# Editing a minibinder against ribosomal silencing factor RsfS

Target, RsfS from Clostridia: MQEKELALQATQILYDHRAQDILGLRVAHLTVVTDYLVIASGTNALHVRALQEYLEEELEKKGVVRRRVEGEASGRWVVLDYGSVIVHLFHPEERAYYRLERLWDDGQNRLELPFNEDELVRERV

Starting minibinder: MSEERREVLTKIAEFLKRALEKHGDKLSEQTKEKIRILIPMVEKYLEDPDFPNIVMRYAVDLMEKLKNQ

Co-folded model of the target and the binder:
Amino acid sequence: MQEKELALQATQILYDHRAQDILGLRVAHLTVVTDYLVIASGTNALHVRALQEYLEEELEKKGVVRRRVEGEASGRWVVLDYGSVIVHLFHPEERAYYRLERLWDDGQNRLELPFNEDELVRERV
Amino acid sequence: MSEERREVLTKIAEFLKRALEKHGDKLSEQTKEKIRILIPMVEKYLEDPDFPNIVMRYAVDLMEKLKNQ
Repeated sequence: MQEKELALQATQILYDHRAQDILGLRVAHLTVVTDYLVIASGTNALHVRALQEYLEEELEKKGVVRRRVEGEASGRWVVLDYGSVIVHLFHPEERAYYRLERLWDDGQNRLELPFNEDELVRERV
Repeated sequence: MSEERREVLTKIAEFLKRALEKHGDKLSEQTKEKIRILIPMVEKYLEDPDFPNIVMRYAVDLMEKLKNQ
């Protein structure tokens, strides 16, 4: 289990903590910067910072330690760099303004995510 | 942010703007869209030293690809 599984685990943790608009992209064929991107939004700056903390904690429990974090202070665009996976956490305004996913989304490189919004609805019923 | 890094980002922004201006007809629409997305990120980074440094890496990557076309 390497970089793809790490990306999928990051998406799962973000989902469990109610991140919105979660997207995983395989980008190893498009750039040398990283192999996978995970992009998600919080609902506000406090939620973005909470998502950062949850993600760091849960991955560290699995033996995965981030290399660096950028943009923490404002909670509007936080970047967690795990090397082969880079996680982008946005305030909704910055997500809509910068549209970062458009740099990399070629329509065929989206990861199949390990969760389904419909699964939560079915479990309630 | 160092003066060196600021100078590099300024040159990258200028390069990307010139690529659209001088070579836009030769670039795919997808490539032009990437340039348009990156320019405001690079310009924000010049104004805000706490803006994510990953933007520089993304901008350098695109610039290098454009130079190799």

All structures and binding effects described here are predictions, not measurements.

## Trial 1: Q30->E

What does Q30->E do in the binder's second helix?

Result: The ranking is essentially unchanged, and the parent sequence stays. Q30 only grazes target D106, and glutamate finds no lasting partner, so little seems to be at stake here.

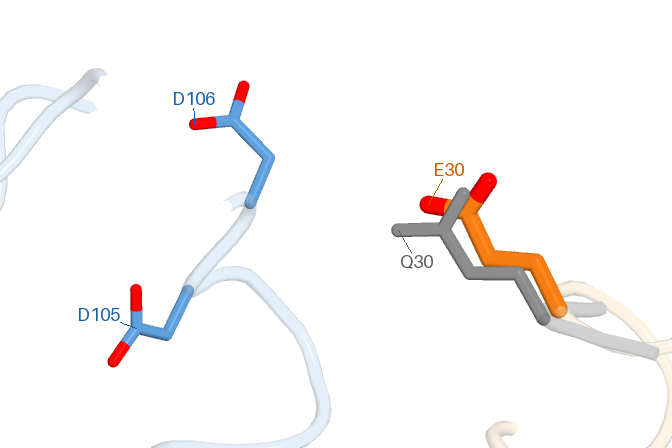
Q30->E near target D105 and D106, with the old side chain gray, the new one orange and target residues blue. Dashes in these pictures mark polar contacts in a single prediction; some don't hold up in repeat predictions, and the text doesn't count them.

## Trial 2: F51->A

How does F51->A fare in the loop before the binder's third helix?

Result: Computed binding drops sharply, and the edit is discarded. F51 rests against target W77 and Y98, whereas alanine makes no stable contact. A methyl group is probably too small to cover these aromatic rings.

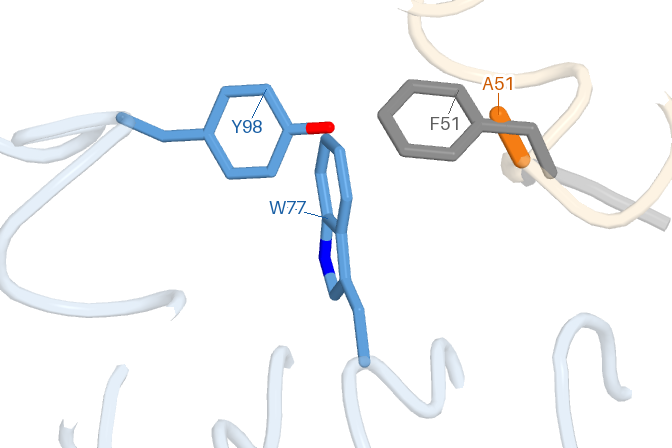
F51->A beside target W77 and Y98.

## Trial 3: F51->G

What happens with F51->G at the same binder position?

Result: This design ranks far worse and is set aside. Glycine also loses the packing against target W77 and Y98, suggesting that loop flexibility cannot substitute for a large nonpolar side chain.

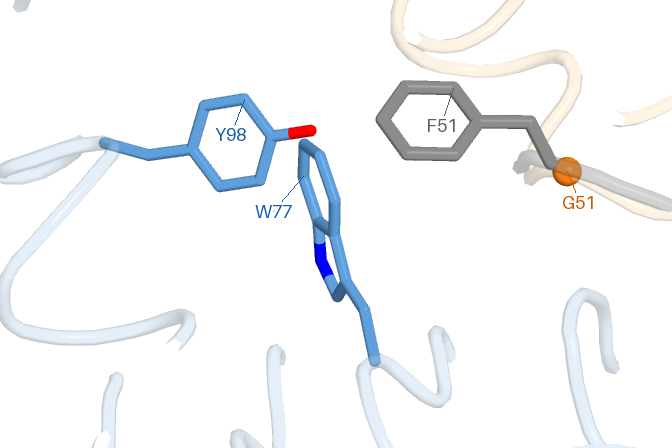
F51->G beside target W77 and Y98.

## Trial 4: N53->H

How does N53->H affect the start of the binder's third helix?

Result: The modelled interface improves, and this design becomes the parent sequence. With either side chain, the position makes a backbone hydrogen bond to target E70, so the contacts do not explain the gain.

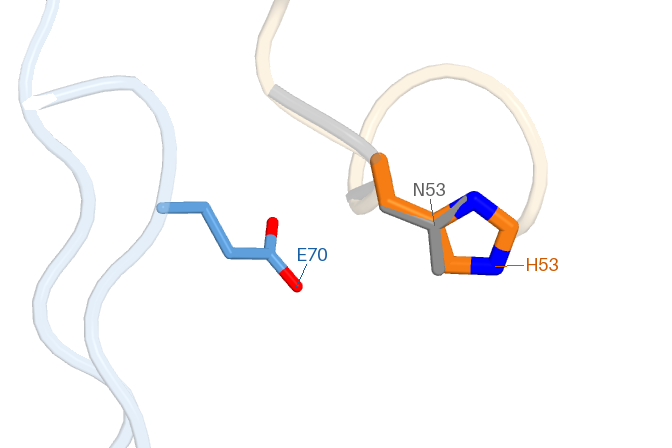
N53->H near target E70.

## Trial 5: D50->S and K65->Q

What follows from D50->S in the binder's loop and K65->Q in its third helix?

Result: The calculation favors the pair, and both edits join H53 in the parent sequence. Serine, like aspartate, only brushes target G71, while glutamine keeps lysine's hydrogen bond to the backbone of target L30. Binder P52 gains packing against target E70. Removing a negative charge near that glutamate may help the loop settle, but neither edit can be credited alone.

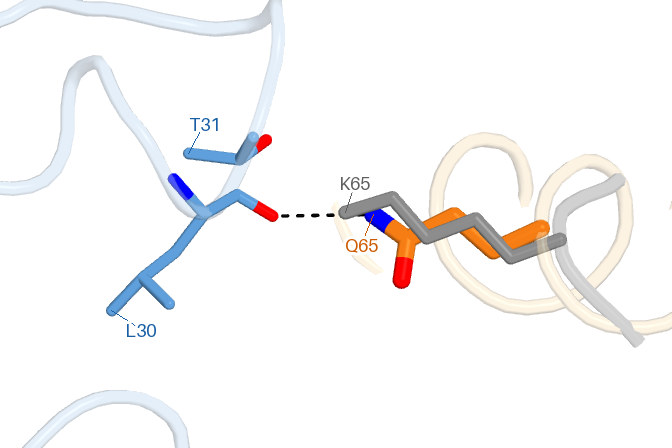
K65->Q near target L30 and T31.

## Trial 6: L38->E and Y58->W

How does the binder respond to L38->E in its second helix and Y58->W in its third?

Result: The design ranks far worse, with no reliable binding pose, and is dropped. In the parent sequence, L38 touches target L103, while Y58 nestles among target V33, H88, L100 and W104 and hydrogen-bonds to H88. The new contacts are unknown. A charge on a nonpolar surface, an oversized ring lacking the hydroxyl, or both could be responsible.

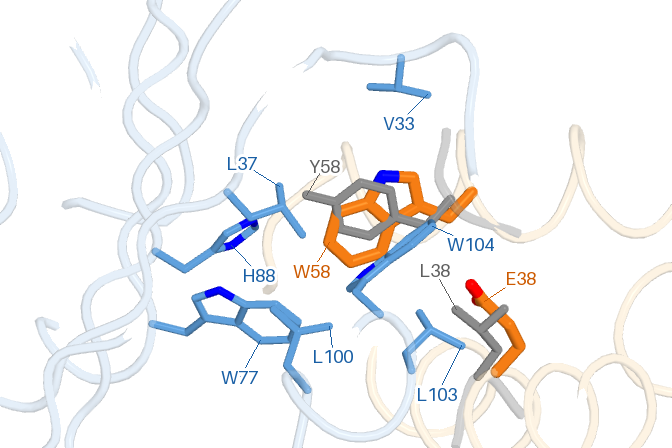
Y58->W and L38->E with target V33, H88, L100, L103 and W104.

## Trial 7: M41->L and F51->Y

What comes of combining M41->L in the binder's second helix with F51->Y?

Result: The modelled interface deteriorates, so neither edit is kept. M41 reaches target W77, Y98 and L100, but the shorter, branched leucine misses L100. Tyrosine retains phenylalanine's packing on target W77 and Y98, while binder I54 loses target I86. Either edit could contribute.

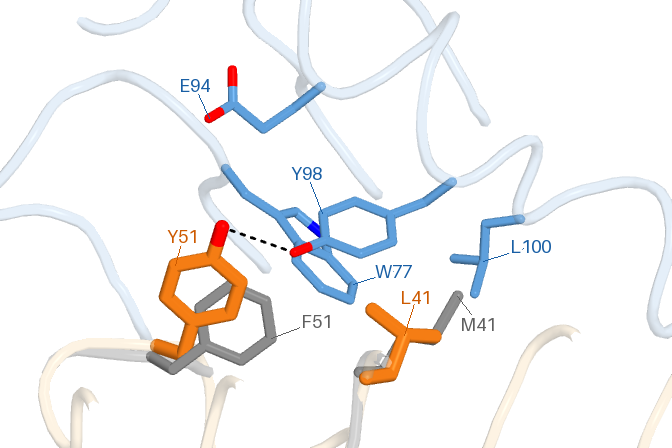
M41->L and F51->Y with target W77, E94, Y98 and L100.

## Trial 8: F51->Y and H53->N

How does the binder fare when F51->Y accompanies H53->N?

Result: The pair is disfavored by the calculation and left behind. Y51 keeps the aromatic packing and adds a hydrogen bond to target E94, and N53 preserves the backbone bond to target E70. However, binder I54 again loses target I86. Undoing the earlier histidine edit may account for part of the decline.

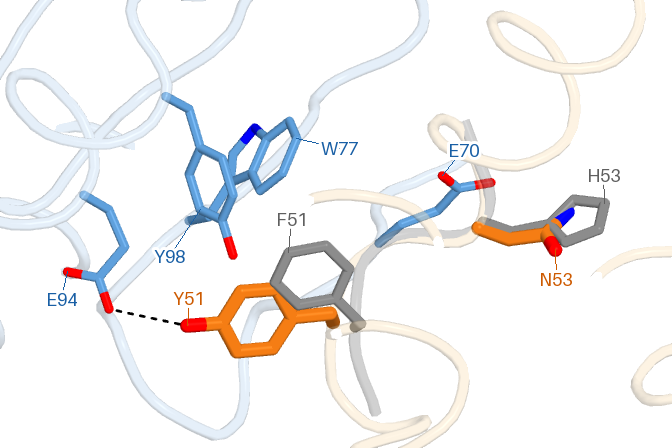
F51->Y and H53->N with target E70, W77, E94 and Y98.

## Trial 9: M41->L and H53->N

What if the binder carries M41->L together with H53->N?

Result: Computed binding goes down, and the parent sequence stands. Leucine again misses target L100, although the backbone bond from binder position 53 to target E70 survives. Binder P52 no longer packs against target E70, nor binder I54 against target I86, suggesting a looser fit that cannot be assigned to one edit.

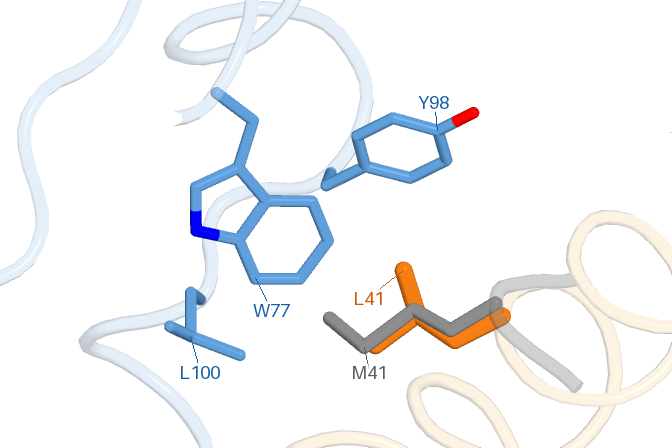
M41->L beside target W77, Y98 and L100.

## Trial 10: H53->K and R57->I

What do H53->K and R57->I do to the binder's third helix?

Result: The design ranks worse and is not retained. Lysine keeps the backbone bond to target E70. Isoleucine touches target V33 and removes a positive charge near target R68, but gives up arginine's salt bridge to target D81. Binder P52, I54 and D61 also lose packing on target E70, I86 and T31, respectively. These losses plausibly outweigh any relief from repulsion.

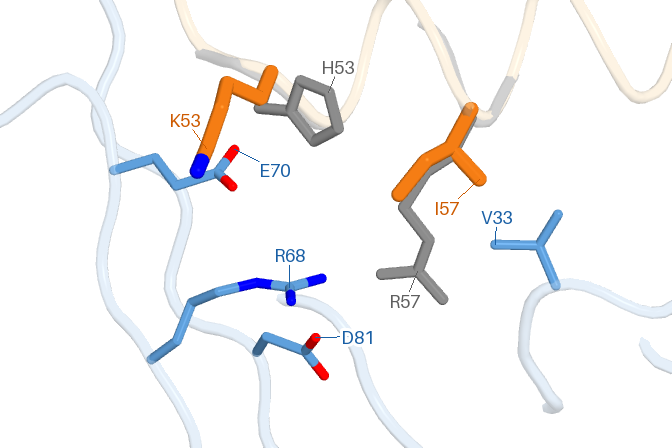
R57->I and H53->K with target V33, R68, E70 and D81.

## Trial 11: M41->L and P52->A

What is the effect of M41->L with P52->A in the binder's loop?

Result: The modelled interface deteriorates badly, and both edits are discarded. Leucine once more falls short of target L100. P52 lies against target E70, G71, W77 and V79, whereas alanine merely skims E70. A new hydrogen bond from binder R57 to the backbone of target V33 apparently cannot compensate.

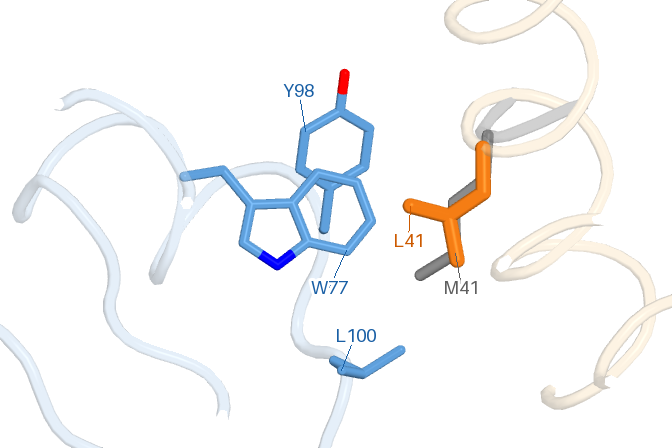
M41->L near target W77, Y98 and L100.

## Trial 12: P52->A and H53->A

How do the neighboring binder edits P52->A and H53->A turn out?

Result: The calculation strongly disfavors them, leaving the parent sequence in place. A53 keeps the backbone bond to target E70, but A52 again loses proline's broad packing. The proline ring probably both fills this surface and stiffens the loop, although neither trial changes it alone.

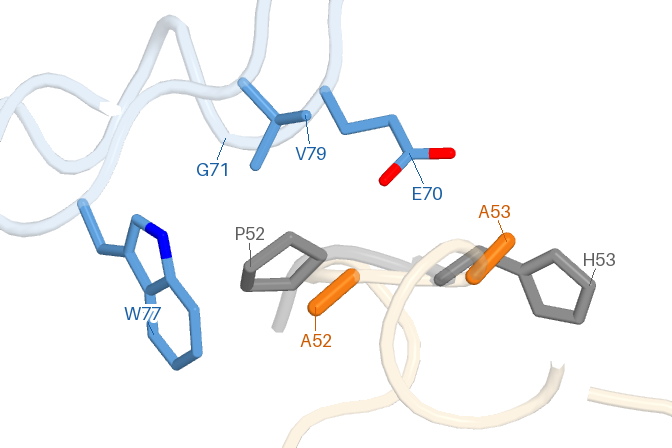
P52->A and H53->A with target E70, G71, W77 and V79.

## Trial 13: F51->M and D61->Y

What happens when F51->M is paired with D61->Y in the binder's third helix?

Result: This combination ranks worse and is dropped. Methionine still contacts target W77 and Y98. D61 hydrogen-bonds to target T31 and touches T31 and V33. Tyrosine instead bonds to the backbone of target L30 and lies against L30, T31 and W104. Binder Q65 loses its own bond to that backbone, perhaps displaced by the ring, and binder I54 loses target I86. The edits' separate effects remain unknown.

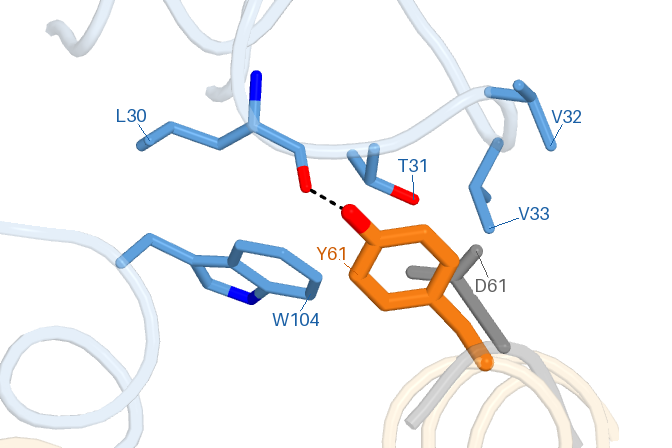
D61->Y with target L30, T31, V33 and W104.

## Trial 14: F51->Y

What does the binder edit F51->Y do by itself?

Result: Computed binding falls, so phenylalanine stays. Tyrosine maintains the packing on target W77 and Y98 and hydrogen-bonds to target E94, yet binder I54 loses target I86, as in both earlier Y51 designs. Accommodating the hydroxyl may shift the binder enough to cost more than the bond provides.

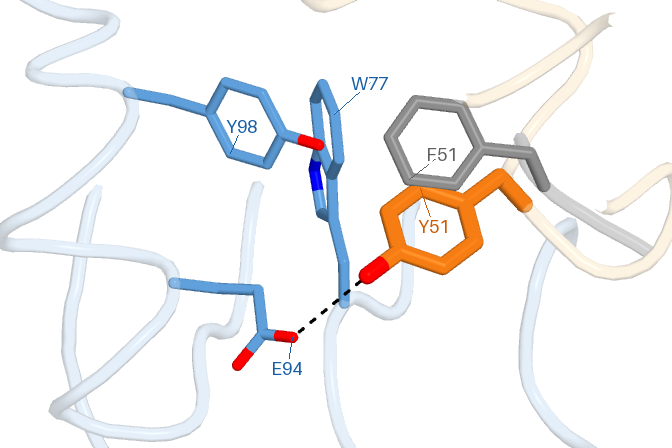
F51->Y beside target W77, E94 and Y98.

## Trial 15: R5->L

How does R5->L play out in the binder's first helix?

Result: The design ranks about level with the parent sequence, which is retained. Neither side chain makes lasting contact with the target, which probably explains the indifference.

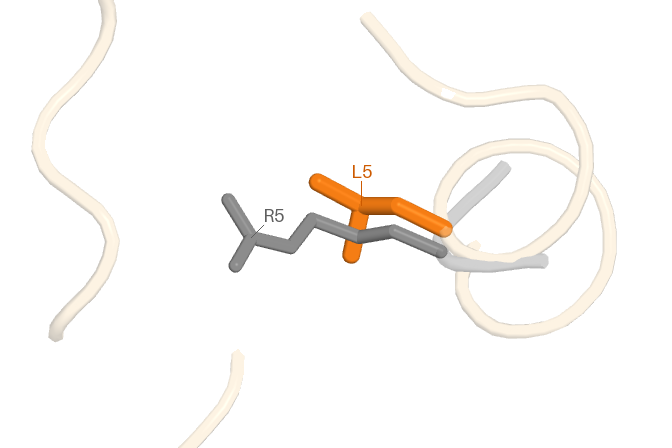
R5->L, with no target residue close enough to draw.

## Trial 16: K34->V and M41->H

What do K34->V and M41->H bring to the binder's second helix?

Result: Computed binding goes down steeply, and neither edit is adopted. Valine preserves lysine's contact with target L103. Histidine touches target W77 and Y98 but, like leucine, misses L100. Its polar ring may suit this hydrophobic patch poorly, though valine's weak preference for helices could also contribute.

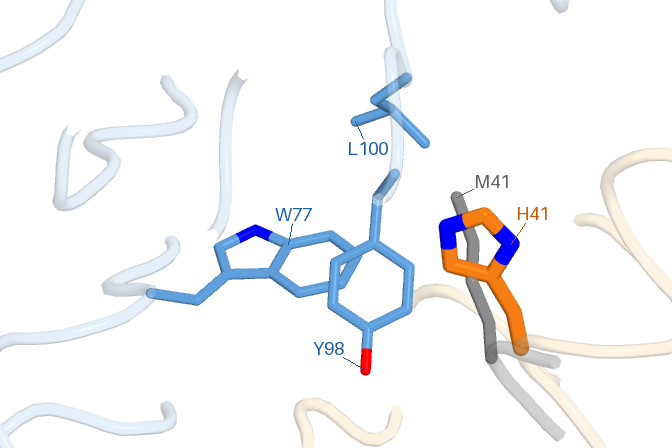
M41->H beside target W77, Y98 and L100.

## Trial 17: E21->R

What follows from the charge reversal E21->R in the binder's first helix?

Result: The modelled interface is about as good as before, and the parent sequence is kept. Neither glutamate nor arginine engages the target steadily, so the charge here seems to matter little.

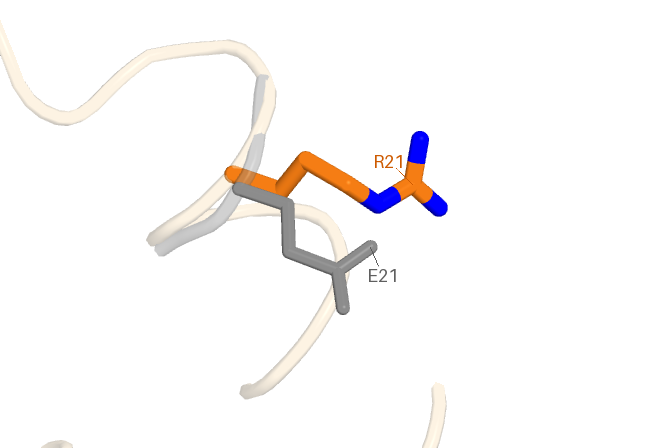
E21->R, with no target residue near enough to show.

## What this target wants from a binder

The best design carries D50->S, N53->H and K65->Q. It ranks better than the start and has a confidently predicted interface.

Final minibinder: MSEERREVLTKIAEFLKRALEKHGDKLSEQTKEKIRILIPMVEKYLEDPSFPHIVMRYAVDLMEQLKNQ

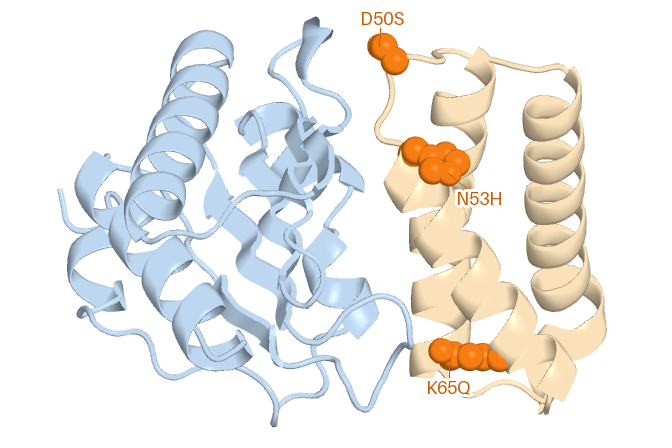
The final complex, with the target pale blue, the binder pale orange and the side chains that differ from the start as orange spheres.

The predictions favor close nonpolar packing around target W77 and Y98. The clearest preference is for phenylalanine at binder position 51. Paired edits also point to a long, flexible methionine at 41, reaching target L100, and a rigid proline at 52. Histidine is favored over asparagine at binder position 53, and S50 and Q65 are favored as a pair.

The best model also sets binder L38 against target L103 and binder Y58 against target H88 and its nonpolar neighbors. Binder R57 pairs with target D81, and binder D61 with target T31. These residues look worth keeping, although none is tested alone. Unedited binder residues add support: E33 forms a salt bridge with target R102, while I37, I54 and V55 supply hydrophobic packing.

The calculations argue against tiny side chains at binder position 51 or 52, polar groups in the hydrophobic patches, and new hydrogen bonds that come at the expense of existing packing. The edits tried at peripheral binder positions 5, 21 and 30 make little predicted difference.